Substitutions in a minibinder against MepH

The target was the murein DD-endopeptidase MepH from Acidithiobacillaceae.

Target sequence: MSRQYFMFAKSPLKRGGVTLLFLTLTLSGCASMAPNSPSSSSLPSQPPVLSSDYMQHAEATTLDAVLVHAISEIGKNYRWGGDTPQTGFDCSGLIQYVLEQAGVDIPRTSFAQAAALPSVPLSRIRPGDLVFFNTMGQPFSHVGIYIGGQQFVSALNRRQGVAVQSLQIPYWAERLDGVRRPMPRELLAMRDN

Starting binder sequence: MDKEEVKEIIEHAEGLNLKQFEVFKEPLLAMLVDDVIGEGIENNKSSKEIQKDVEQFKKDYRKFMADFKKADEFIKYLRKEYLGQ

All structures and binding effects described here were computed rather than measured, and may be mistaken.

1. Note on leucine 28 to asparagine: predicted binding went down sharply. In the parent sequence, Leu28 on the binder's second helix had packed against target Trp80, whereas the mutant could not be placed on the target with confidence. A small polar amide was probably a poor replacement for a hydrocarbon side chain against the broad indole ring. Leucine was retained.

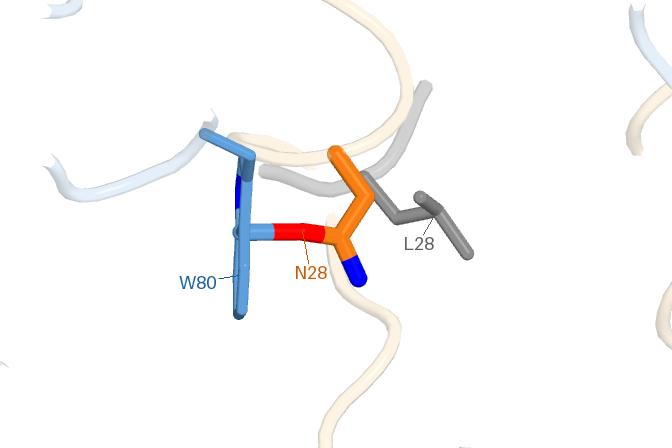
Leucine 28 to asparagine beside target Trp80, with the old side chain in gray, the new one in orange and the target in blue. Dashes in these pictures mark polar contacts in a single prediction; a bond that most other predictions lack is treated as absent in the text.

2. Under isoleucine 37 to methionine, the computed affinity moved downward. Ile37, on the binder's second helix, had rested against target Thr135 and Tyr171, and no reliable complex emerged for the mutant. Since methionine is also nonpolar, the loss suggested that this site preferred a compact, branched side chain to a long, flexible one. The substitution was dropped.

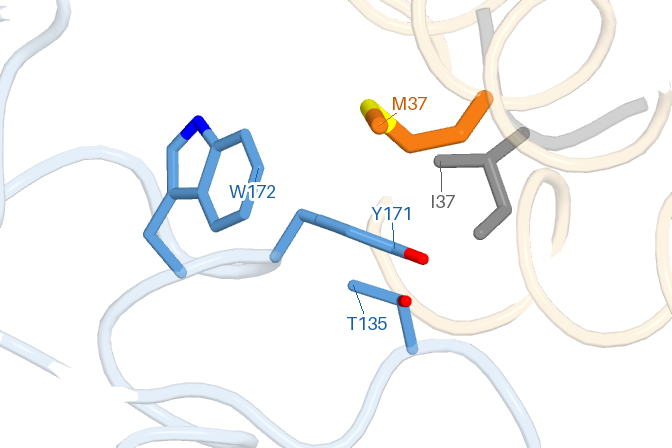
Isoleucine 37 to methionine, with target Thr135, Tyr171 and Trp172.

3. When phenylalanine 57 to tyrosine was introduced, binding was predicted to stay about the same. Phe57, on the binder's third helix, had touched target Tyr5 and Phe8. The binder shifted, and the tyrosine kept only the Phe8 contact. The preserved aromatic ring apparently sufficed, with no evident benefit from the hydroxyl, and the parent sequence stood.

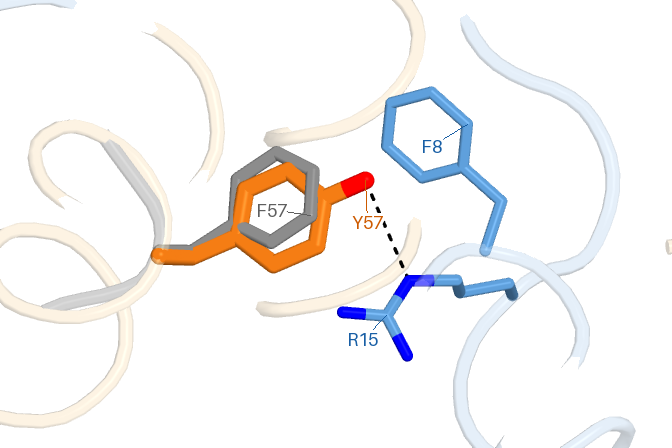
Phenylalanine 57 to tyrosine near target Phe8 and Arg15, with the parent overlaid on the new pose.

4. Under glutamate 42 to glutamine, the modelled interface became neither stronger nor weaker. Glu42, on the binder's second helix, had only grazed target Arg159 and Gln160, and in the shifted complex glutamine found no lasting partner. The charge seemed to contribute little in this parent sequence, which was left unchanged.

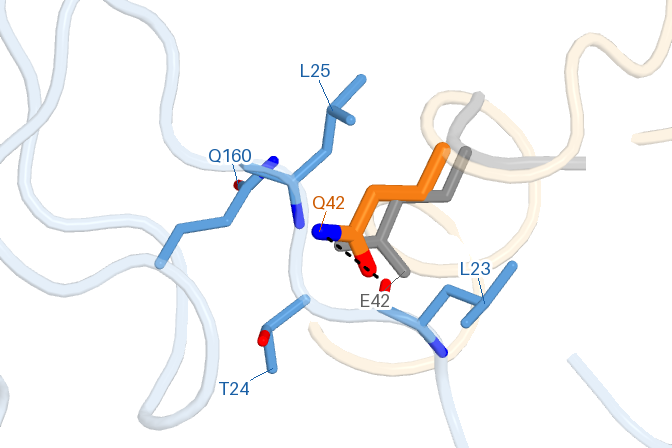
Glutamate 42 to glutamine near target Leu23, Thr24, Leu25 and Gln160, with the parent overlaid on the new pose.

5. Note on methionine 31 to tryptophan with phenylalanine 64 to isoleucine: predicted binding fell steeply. Binder Met31, on the second helix, had lain against target Tyr78 and Trp80, while binder Phe64, on the third, had no regular target contact. The mutant's placement was uncertain. Tryptophan may have crowded the aromatic patch, or isoleucine may have disturbed the binder's own packing. The two effects could not be separated, and neither substitution was kept.

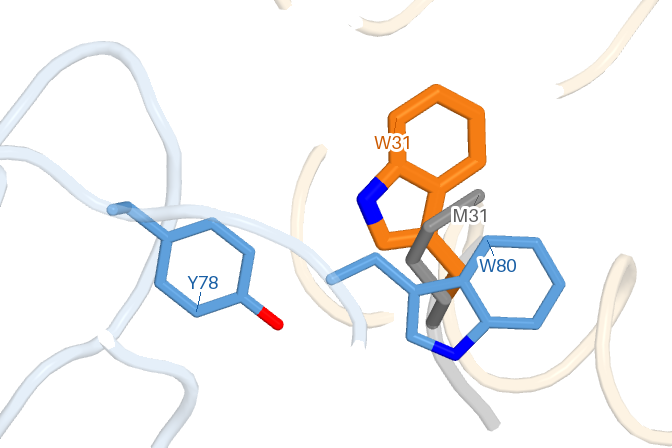
Methionine 31 to tryptophan, with target Tyr78 and Trp80.

6. Under isoleucine 9 to leucine with isoleucine 41 to tyrosine, the expected affinity moved far downward. Binder Ile9, on the first helix, had brushed target Trp80, and binder Ile41, on the second, had nestled against target Ile169 and Trp172. No dependable binding mode remained. A large phenolic ring might have overfilled the latter site, although the change at position 9 could also have contributed. Both were discarded.

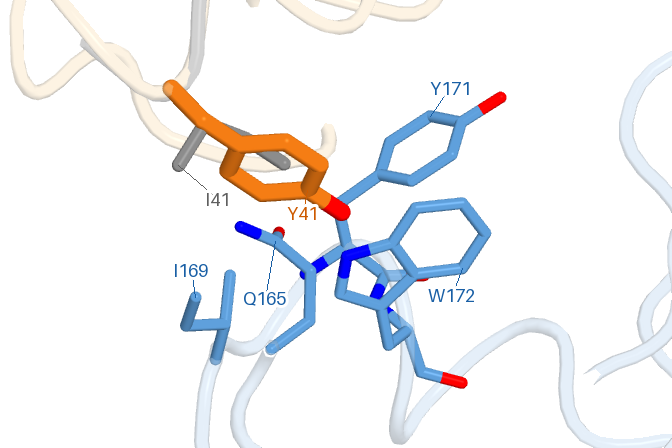
Isoleucine 41 to tyrosine near target Gln165, Ile169, Tyr171 and Trp172, with the mutant overlaid on the parent's pose.

7. When histidine 12 to isoleucine and valine 54 to serine were introduced, binding was predicted to weaken greatly. His12, on the binder's first helix, had both packed against target Trp80 and hydrogen-bonded to its backbone. Binder Val54, on the third helix, had no consistent target partner. The mutant could not be docked reliably. An isoleucine side chain cannot form that hydrogen bond, and serine may have loosened the binder's fold, so either could have been responsible. The parent sequence remained.

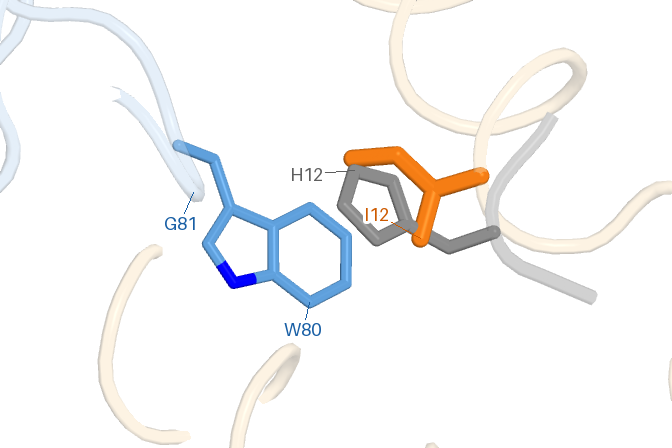
Histidine 12 to isoleucine, with target Trp80 and Gly81.

8. Under valine 23 to lysine with tyrosine 77 to phenylalanine, the modelled interface became stronger. These positions, on the binder's second and fourth helices, made no sustained contact with the target before or after. The binder shifted, but the contacts did not explain the gain, and neither substitution could be credited alone. Both entered the parent sequence.

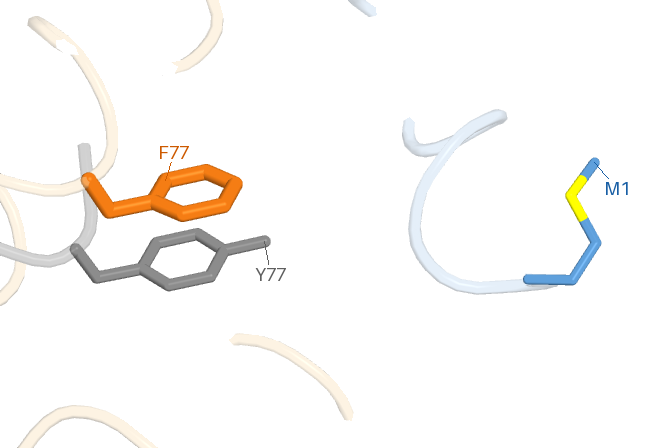
Tyrosine 77 to phenylalanine, with target Met1.

9. Note on leucine 28 to asparagine, now in the updated parent sequence: predicted binding again dropped sharply. Binder Leu28 had still packed against target Trp80, and asparagine once more left the complex ill defined. The same result in two backgrounds supported the inference that this tryptophan needed a nonpolar partner here. Leucine stayed.

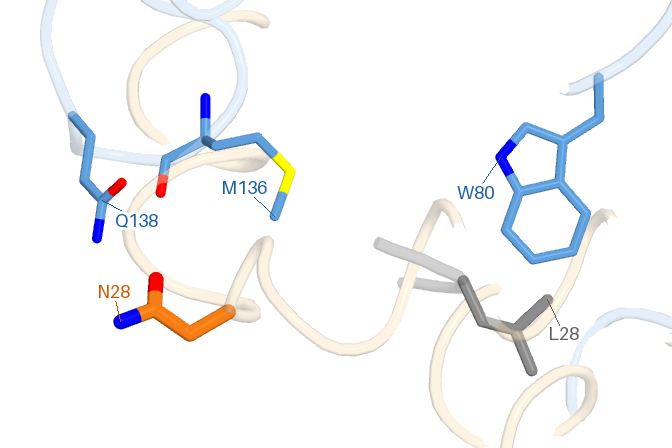
Leucine 28 to asparagine near target Trp80, Met136 and Gln138, with the mutant overlaid on the parent's pose.

10. Under arginine 79 to lysine in the binder, the computed affinity moved upward. Neither side chain at this fourth-helix position held a contact with the target. The binder settled differently, and the backbone of its Asp34 lost a hydrogen bond to target Asn157. These changes offered no clear reason for the improvement. Lysine was carried forward.

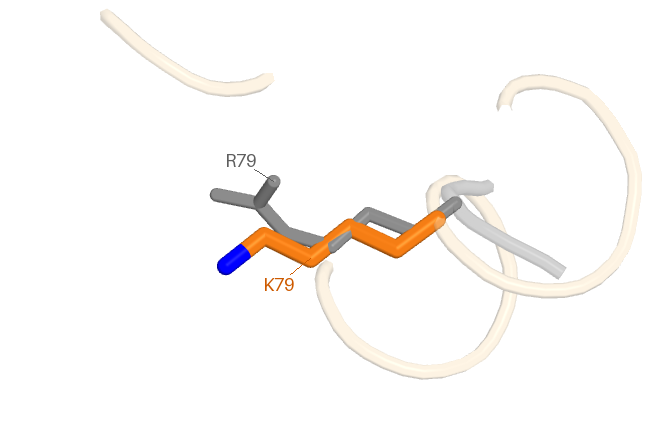
Binder arginine 79 to lysine, with the parent overlaid on the new pose and no target residue near enough to draw.

11. When leucine 29 to phenylalanine was introduced, binding was predicted to weaken severely. Both side chains, on the binder's second helix, packed against target Met136, but the binder moved and its Lys58 lost a hydrogen bond to that methionine's backbone. Binder Asp34 gained packing against target Leu156 and recovered its backbone bond to target Asn157, without rescuing the mutant. The rigid ring probably imposed a poorer fit around the methionine, and leucine was kept.

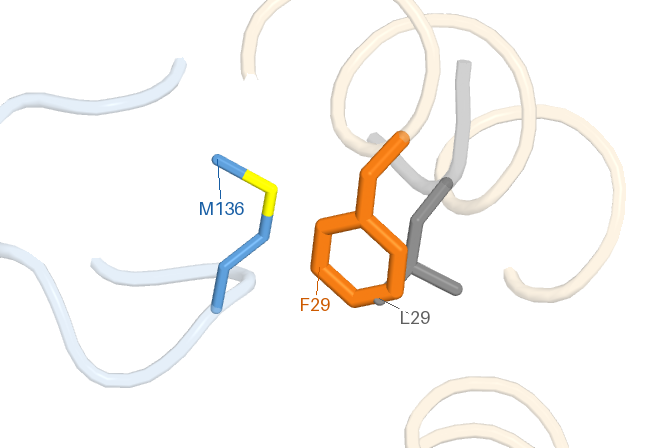
Leucine 29 to phenylalanine, with target Met136.

12. Under glutamate 8 to lysine, the modelled interface became weaker. Glu8, on the binder's first helix, had packed and formed a salt bridge with target Arg79, and had hydrogen-bonded to the backbone of target Trp80. Lysine merely skimmed that tryptophan. As the complex shifted, binder Glu11 lost its salt bridge to the same arginine and binder His12 its bond to the tryptophan's backbone. New contacts from binder Pro27, Asp35 and Tyr61 to target Trp80, Arg158 and Phe6, respectively, did not compensate. Repulsion between the lysine and target Arg79 was a likely cause, and glutamate was retained.

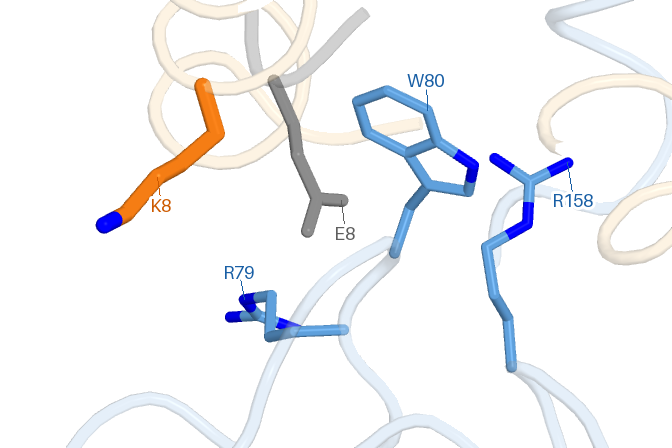
Glutamate 8 to lysine, with target Arg79, Trp80 and Arg158.

13. Note on aspartate 34 to asparagine: predicted binding went up. Asp34, on the binder's second helix, had made only glancing contact with target Tyr78, Thr135, His142, Leu156 and Asn157. In the adjusted complex, asparagine packed against that leucine, and binder Glu42 gained a hydrogen bond to target Gln160. A neutral amide costs less to withdraw from water than a carboxylate, which may have allowed the closer fit. The substitution joined the parent sequence.

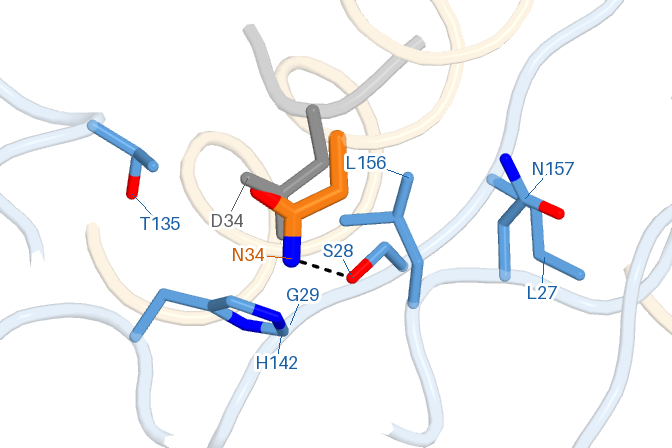
Aspartate 34 to asparagine, with target residues including Thr135, His142, Leu156 and Asn157.

14. Under isoleucine 50 to tryptophan, the expected affinity moved steeply downward. Ile50, on the binder's third helix, had leaned on target Tyr171, and tryptophan reached target Ile169 as well. The binder shifted, its Ile41 losing contact with that isoleucine, its Glu42 the bond to target Gln160, and its Gln51 the packing against target Arg175. Binder Tyr61 and Phe64 gained contacts near the target's amino terminus, but the bulky indole appeared to displace more useful interactions than it created. It was not adopted.

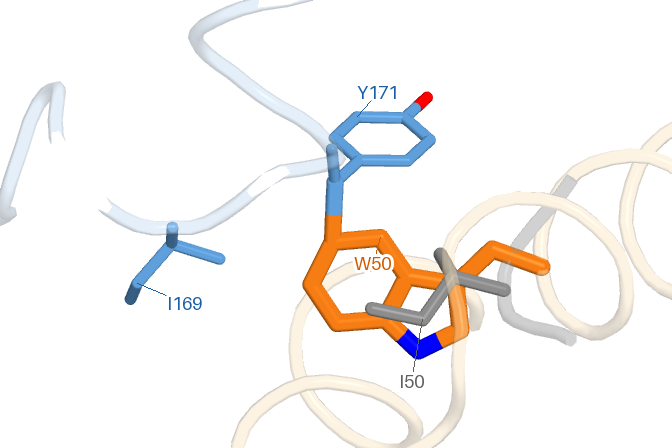
Isoleucine 50 to tryptophan, with target Ile169 and Tyr171.

15. When methionine 31 to isoleucine was introduced, binding was predicted to remain much the same. Binder Met31 had packed against target Trp80. In a shifted complex, isoleucine preserved that contact, added packing against target Thr26 and Leu27, and hydrogen-bonded through its backbone to the threonine. Either medium-sized nonpolar side chain seemed adequate, and methionine was left in place.

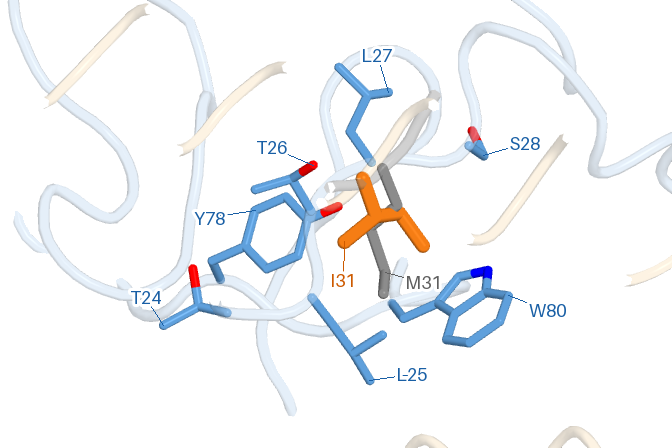
Methionine 31 to isoleucine, with target residues including Thr26, Leu27, Tyr78 and Trp80.

The best design was mutant 13, which combined valine 23 to lysine, aspartate 34 to asparagine, tyrosine 77 to phenylalanine and arginine 79 to lysine. It was predicted to bind far better than the starting binder, through a confidently modelled interface.

Final binder sequence: MDKEEVKEIIEHAEGLNLKQFEKFKEPLLAMLVNDVIGEGIENNKSSKEIQKDVEQFKKDYRKFMADFKKADEFIKFLKKEYLGQ

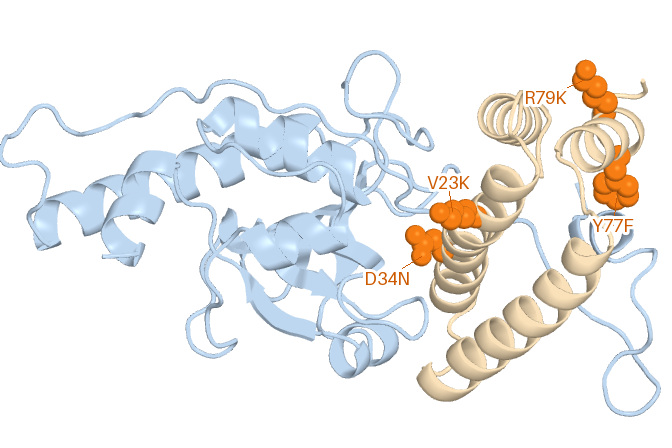
The final complex, with the target in pale blue, the binder in pale orange and side chains that differ from the start as orange spheres.

Taken together, the predictions favored close-fitting, largely nonpolar side chains at three patches. Target Trp80 was surrounded by binder Ile9, His12, Phe24, Leu28 and Met31, with isoleucine tolerated at position 31. Target Met136 was met by binder Leu29, Ala30 and Val33, and target Ile169, Tyr171 and Trp172 by the binder's branched Ile37, Ile41 and Ile50. Around these patches, the models preferred an acid at binder position 8, facing target Arg79 and Arg158, and a neutral amide at position 34, beside target Leu156. They accepted phenylalanine or tyrosine at position 57, against target Phe8, and for unexplained reasons favored binder Lys79 and the pair Lys23 and Phe77.

The predictions argued against a polar amide at binder position 28, a positive charge at 8, methionine at 37, and large rings at 29 or 50, even where these added contacts. Tryptophan at 31, tyrosine at 41 and isoleucine at 12 were also suspect, though each had been tried only alongside another substitution.